Shaping a nanobody against an Alteromonas McjB domain protein

The starting design is a 118-residue nanobody (VHH) modelled against a microcin J25-processing protein McjB C-terminal domain-containing protein from Alteromonas. All structures and binding effects here are computed, not observed. Numbering runs sequentially along each chain, not by an antibody scheme.

Target: MLLNIVANWFYGVNWSVINSRQSRNSSGQEMKWFLVAWFKLAKWHLTINYRAYSVWRHEVVSPCHDLVISSSEGIDPMALIKQVDLAADHHLFKLNSLRRCVVQREMLVRNGVPATLHFGAYSKLGDTKVKCWLDVGGKLLNENPSEIAKYKELDLSKPKGIDWLAFLL

Starting design: QVQLQESGGGLVQAGGSLRLSCAASGSRDSFRNMGWYRQAPGKEREFVAAIKRGGKTKYADSVKGRFTISRDNAKNTVYLQMNSLKPEDTAVYYCAVFDNNDDITLYWGQGTQVTVSS

Co-folded model of the target and the binder:
């Protein structure tokens, strides 16, 4: 239940301890990212499930190349990505690559790190595999390039046909 | 191992109706998303209709108002009621089921022929 999650957040989390750890070491920063990611994953899961693609399309099709106002200081994109995945693994919902990538991108961009979503498909034994992945500063940080090469990229900016796929994810 | 069984296709006159069914079986209790696609001879497979577990639906523009998708979650079955059929609706209709709890996998049925005579 959403109320139980919120109540556990308010009553089970010591904000002063979290803030103190963040100021002392990188473990505090990773704990903050985990917690932020957990709630963003819940929000995006419900958004993707129940809102029209037109509402959340901008997080899927917009390149981030113009976000050069980032702090050059101290953000490890791989560490942030891994905290989102850790939060997803310990979640109440089952969170596929789309939900993970949307949250990873949102948090990277908010920390001044440009990232772009990609969507691909390939057929294996009659079935179709679909995957979302990130390009972070032109690199595939959390993906095996030989596996990604199997996928034929879908152009998410084209309106025909893609809205129904987004609806089903 | 997911298996999809389509039924309800056939020959019908223009203006007629057909009801397609697709029963999903395997280790899954319920799939989140189910849908129908179709492929006419010499054309690419195209989206027809989809329905989420919660009941929200989406239709291709070419079938809106004529086709109705529904599902029975207890039977893991999706239905397509096709009314006011036109010769351009003639195609092989494929059931599709999304397993998106882990990696996103789209499972396809074998297809059922729908032929609409003028």
């Amino acid at each position: 239940m959403l109320l139980n999650i919120v109540a556990n957040w308010f009553y089970g989390v010591n904000w002063s301890v979290i803030n103190s750890r963040q100021s002392r070491n990188s473990s505090g920063q990773e704990m903050k990212w985990f917690l932020v990611a957990w709630f963003k994953l819940a929000k995006w899961h419900l958004t993707i499930n129940y809102r029209a693609y037109s509402v959340w399309r901008h997080e899927v099709v917009s390149p981030c190349h113009d976000l050069v106002i980032s702090s050059s200081e101290g953000i490890d994109p791989m560490a942030l990505i891994k905290q989102v995945d850790l939060a997803a693994d310990h979640h109440l919902f089952k969170l596929n690559s789309l939900r993970r990538c949307v949250v990873q991108r949102e948090m990277l961009v908010r920390n001044g790190v440009p990232a772009t979503l990609h969507f691909g498909a390939y057929s294996k034994l009659g079935d179709t595999k679909v995957k979302c992945w990130l390009d972070v500063g032109g690199k595939l940080l959390n993906e095996n390039p030989s596996e990604i090469a199997k996928y034929k990229e879908l152009d998410l900016s084209k309106p025909k046909g893609i809205d129904w796929l987004a609806f089903l994810l | 191992q997911v298996q999809l069984q389509e039924s309800g296709g056939g020959l019908v006159q223009a203006g007629g109706s057909l009801r397609l069914s697709c029963a999903a079986s395997g280790s899954r209790d319920s799939f989140r998303n189910m849908g129908w696609y179709r492929q006419a001879p010499g054309k690419e497979r195209e989206f027809v209709a989809a329905i989420k577990r919660g009941g929200k639906t989406k239709y291709a523009d070419s079938v809106k108002g004529r086709f109705t998708i529904s599902r029975d979650n207890a039977k893991n079955t999706v239905y397509l009621q096709m009314n006011s059929l036109k010769p351009e609706d003639t195609a092989v209709y494929y059931c599709a089921v999304f397993d998106n709890n882990d990696d996103i996998t789209l499972y396809w049925g074998q297809g059922t022929q729908v032929t609409v005579s003028s």

The binder's CDR1, CDR2 and framework residues Y37 and F47 gather around the target's C-terminal helix, notably W164, F167 and L168. CDR3 runs alongside a target strand, where binder residues 104 and 106 make backbone hydrogen bonds with target V130 and T128. Each mutant is built on the best design so far and compared with it.

Would N33Q in CDR1 with K52V in CDR2 be predicted to mature affinity?

Result: No, predicted affinity erodes. Binder N33 packs on target L168 and hydrogen-bonds to its backbone, while binder K52 bonds to the backbones of target I48, N49 and F167. The mutant has no reliable pose. Valine cannot make lysine's side-chain bonds and glutamine may overreach, but neither can be blamed separately.

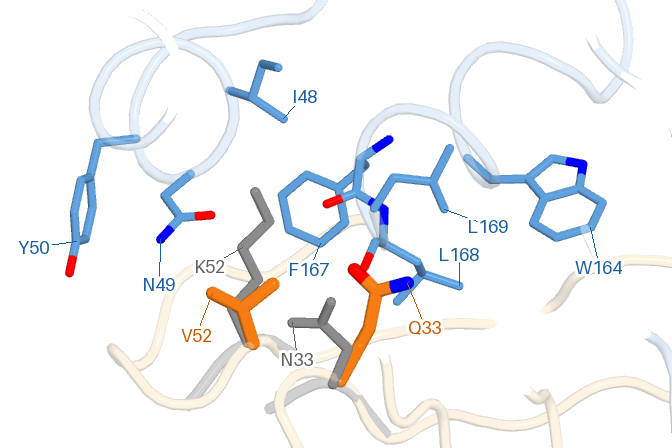
N33Q and K52V laid onto the earlier pose near target I48, N49, F167 and L168, with old side chains gray, new ones orange and target residues blue. The close-ups each come from a single predicted structure, whose polar contacts are dashed; the text goes by what most predictions agree on, which may be fewer bonds.

With N33S in CDR1 and K56R in CDR2, would you expect a stronger or weaker binder?

Result: Stronger, by prediction. Serine keeps both the packing and the backbone bond to target L168. Arginine retains the lysine's contact with target F167, adds packing on Y50 and bonds to the N49 backbone. Its broad guanidinium group plausibly outweighs the loss of binder K52's bond to target I48. Both substitutions are carried forward.

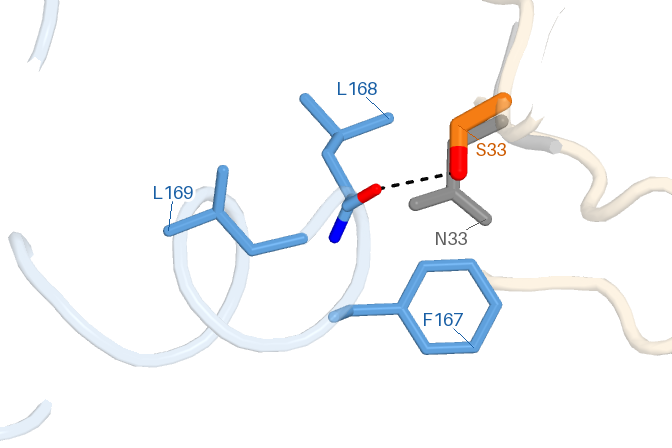
N33S beside target F167, L168 and L169.

Do R32F in CDR1 and T105P and Y107K in CDR3 compromise predicted binding?

Result: Yes, severely. Beforehand, binder R32 bonds to target N49, T105 bonds to target K129, and Y107 packs on target D127. Afterwards, no dependable pose emerges. Proline could distort the stretch that pairs with the target strand, though its effect is not isolated.

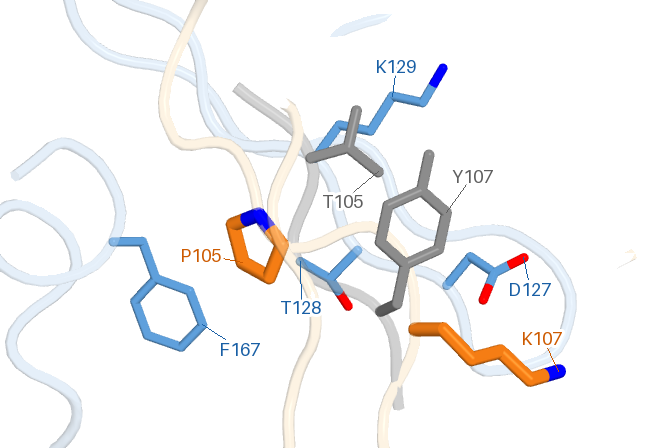
T105P and Y107K near target D127, T128 and K129.

May I ask whether K58N in CDR2 with N101R in CDR3 is bad news for predicted binding?

Result: Yes, it is bad news. Binder K58 forms a salt bridge with target D163 and packs on W164 and F167, whereas asparagine only grazes A166. Binder N101 hydrogen-bonds to target K94, and arginine replaces that bond with a likely repulsion between positive charges. A new salt bridge from binder E44 to target K160 apparently cannot compensate.

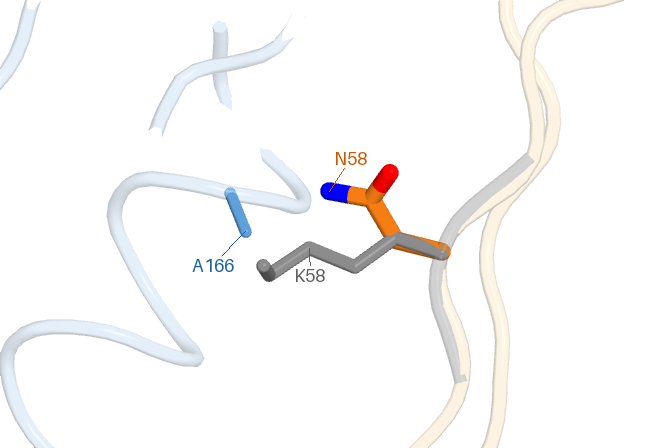
K58N near target A166, with the old binder laid onto the new pose.

Do R32L in CDR1 and N100E and T105S in CDR3 favour or disfavour binding in the model?

Result: They strongly disfavour it. Leucine packs on target N49 without arginine's hydrogen bond, and serine loses threonine's bond to target K129. Glutamate turns a marginally contacting position into a salt bridge with target R99, but the pose shifts and binder K58 loses its bridge to target D163. An attractive new pair need not improve the whole interface.

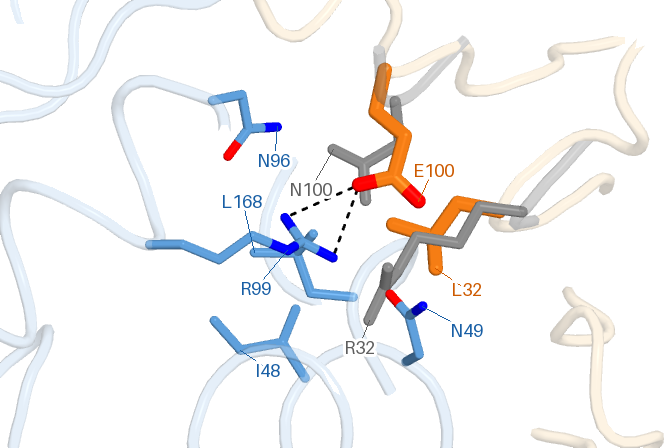
R32L and N100E near target N49, N96 and R99, with the old binder laid onto the new pose.

Would A50V in CDR2 with F98W and L106Q in CDR3 count as affinity maturation in the model?

Result: No, predicted affinity falls sharply. Binder A50 and F98 pack against the target's hydrophobic F167 to L169 stretch, and binder L106 lies on target T128. The mutant cannot be placed with confidence. Larger side chains at 50 and 98 may crowd the patch, and polar glutamine may suit 106 poorly.

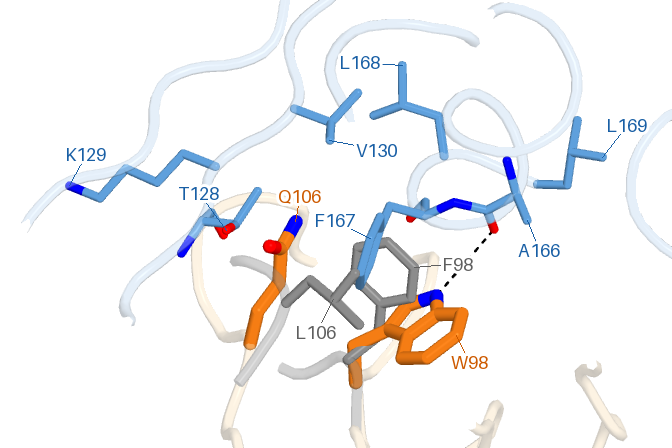
L106Q and F98W near target T128, V130, F167 and L168.

Would K58R in CDR2 with T105I and Y107L in CDR3 give a stronger or weaker predicted binder?

Result: Much weaker. The original residues contact target D163, K129 and D127, respectively. Arginine preserves the charge at 58, while the CDR3 substitutions remove hydroxyl groups facing charged residues. With no trustworthy pose for the mutant, the contacts cannot identify the cause.

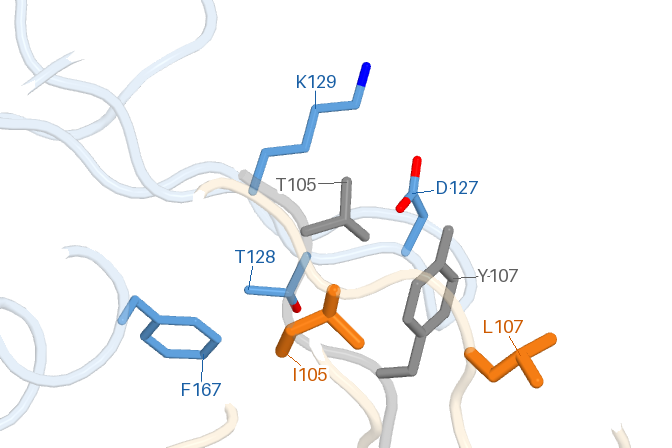
T105I and Y107L near target D127, T128 and K129.

Do R32E in CDR1 and L106I in CDR3 compromise modelled binding?

Result: No, they improve it. Glutamate gives up arginine's bond to target N49 and scarcely brushes L168, but it removes a positive charge near target R99. Isoleucine keeps the backbone bond to target T128 and packs on V130, and its branched shape generally suits strands. Either effect could help, and both substitutions are carried forward.

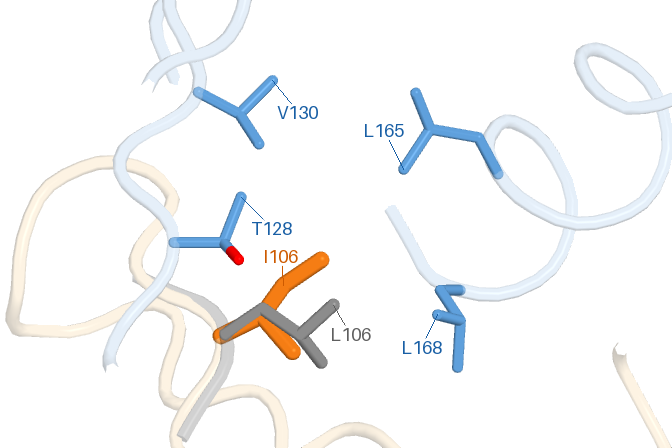
L106I among target T128, V130, L165 and L168.

Are N100P and T105N, both in CDR3, bad news for predicted binding?

Result: Yes, very bad news. Binder N100 now packs on target K94 and bonds to its backbone, whereas proline makes only glancing contact with N96 and F167. N105 still packs on target K129 but lacks threonine's hydrogen bond. Binder N101 also loses its bond to target K94, suggesting that the loop is disturbed.

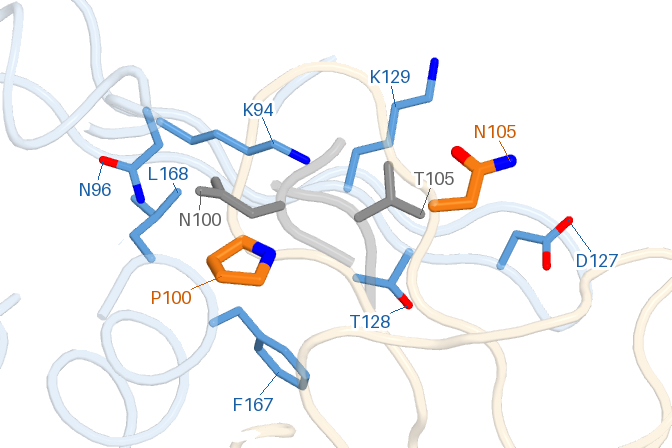
T105N and N100P near target K94, N96 and K129.

Do K58D in CDR2 and F98V and T105N in CDR3 favour or disfavour predicted binding?

Result: They favour it. Aspartate gives up the salt bridge to target D163 and the packing on W164, keeping F167. Valine retains target L168 but loses L169, and N105 hardly reaches the target strand. The gains lie elsewhere: binder D29 forms a salt bridge with target K94, binder E32 bonds to target N49, and binder Y37 bonds to the target W164 backbone.

The binder may be settling into a better fit, though no single substitution earns the credit. All three are carried forward, and T105N's presence here casts suspicion on N100P in the previous mutant.

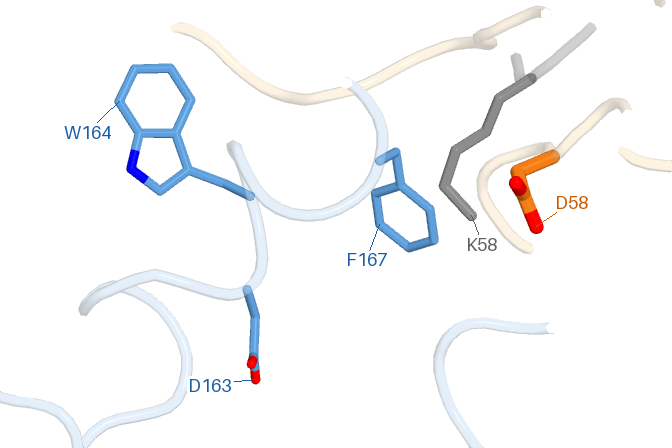
K58D near target D163, W164 and F167.

Would M34K in CDR1 with G54S in CDR2 be expected to mature affinity?

Result: No, predicted affinity stays about flat. Binder residue 34 is at the fringe of target L168 either way. Serine turns glycine's faint contact with target Y50 into packing and bonds to the N49 backbone. However, binder D29 loses its bridge to target K94, perhaps cancelling the gain. Neither substitution is kept.

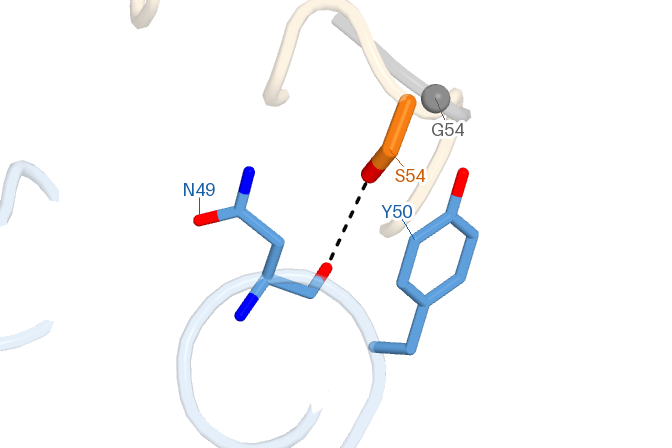
G54S beside target N49 and Y50.

With S33N in CDR1 and G54S in CDR2, is the predicted binder stronger or weaker?

Result: Neither; it is comparable. Asparagine keeps serine's contacts with target L168 and adds a bond to the L169 backbone, while S54 again engages target N49 and Y50. Against this, binder D29 and E32 lose their links to target K94 and N49. The apparent trade leaves the best design so far unchanged.

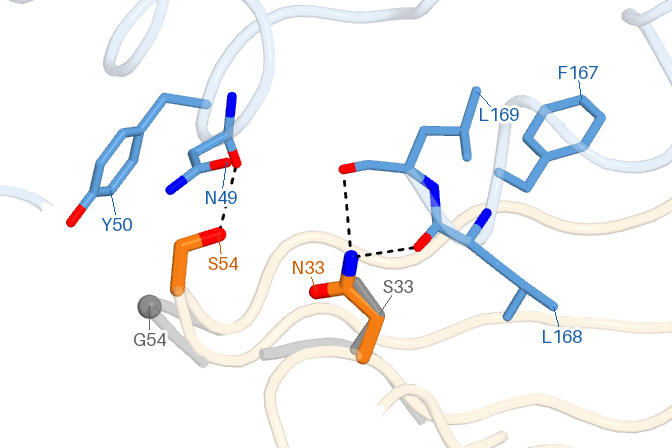
S33N and G54S near target N49, Y50, L168 and L169.

Do G35N in CDR1 and N101G in CDR3 compromise predicted binding?

Result: Yes, heavily. Asparagine packs on target L168, which G35 only skims, while glycine at 101 forfeits the hydrogen bond to target K94. Binder A50 also loses target F167, and binder E44 loses its bridge to target K160. Added bulk at 35 may displace the helix contacts as the loop loses an anchor.

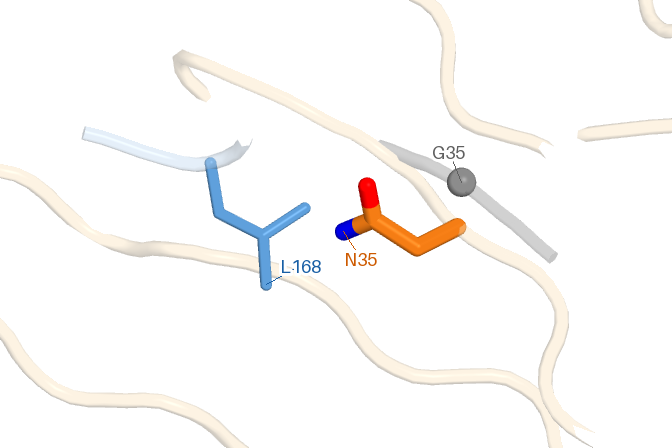
G35N against target L168.

Might S33N and M34K in CDR1, together with G54S in CDR2, be bad news for modelled binding?

Result: No, neither good nor bad. N33 holds target L168 as serine does, residue 34 stays peripheral, and S54 gains contacts with target N49 and Y50. Binder D29, E32 and E44 lose their polar links. The outcome resembles that of S33N with G54S alone, so M34K seems to matter little. None is kept.

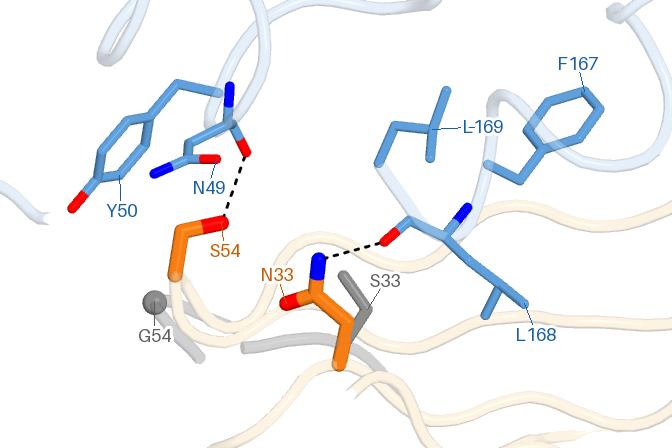
S33N and G54S beside target N49, Y50, F167 and L168.

Do M34K in CDR1 and N101G in CDR3 favour or disfavour computed binding?

Result: They disfavour it. Residue 34 again barely meets target L168, while glycine drops the bond to target K94. The salt bridges from binder D29 and E44 also disappear. Since M34K is tolerated in other mutants, N101G is the likelier cause.

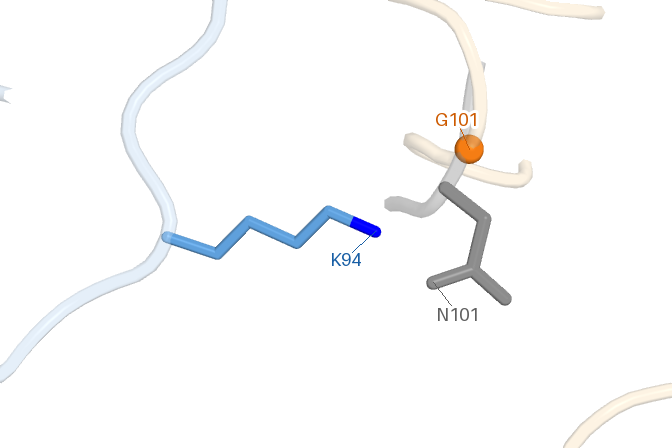
N101G near target K94.

The best design overall carries R32E, N33S, K56R, K58D, F98V, T105N and L106I. It has a confidently modelled interface and is predicted to bind far better than the starting design.

Final design: QVQLQESGGGLVQAGGSLRLSCAASGSRDSFESMGWYRQAPGKEREFVAAIKRGGRTDYADSVKGRFTISRDNAKNTVYLQMNSLKPEDTAVYYCAVVDNNDDINIYWGQGTQVTVSS

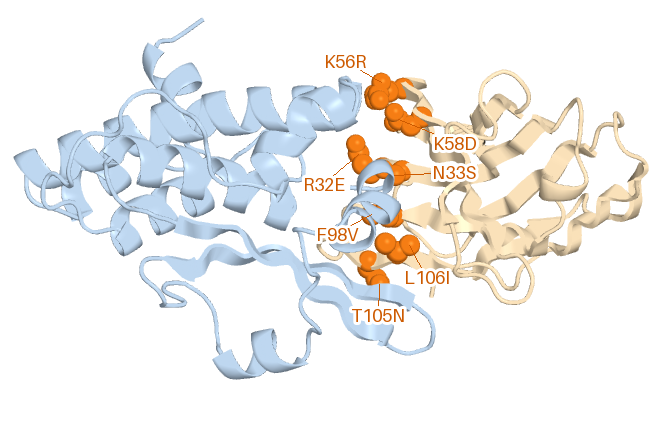
The whole final complex, with the target pale blue, the binder pale orange and side chains that differ from the start as orange spheres.

The predictions favour a binder that covers the target's hydrophobic W164, F167 and L168 with Y37, F47, A50 and V98, and pairs with its strand through branched, hydrophobic I104 and I106, flanked by Y107 and W108. Position 33 suits a small hydrogen-bonding side chain, serine or asparagine, for the target L168 backbone. Long binder residues K52 and R56 reach backbone groups at target L169 and R51.

Around this core, the predictions favour acidic or neutral polar partners for the target's lysines: D29 and N101 for K94, D102 for K129, and E44 for K160. The best design is also acidic at 32 and 58, so a salt bridge to target D163 appears dispensable. The changes to avoid, with the caution that all are tested in combination, are proline at 100 or 105, extra bulk at 35, 50 or 98, hydrophobic residues at 32, and arginine or glycine at 101.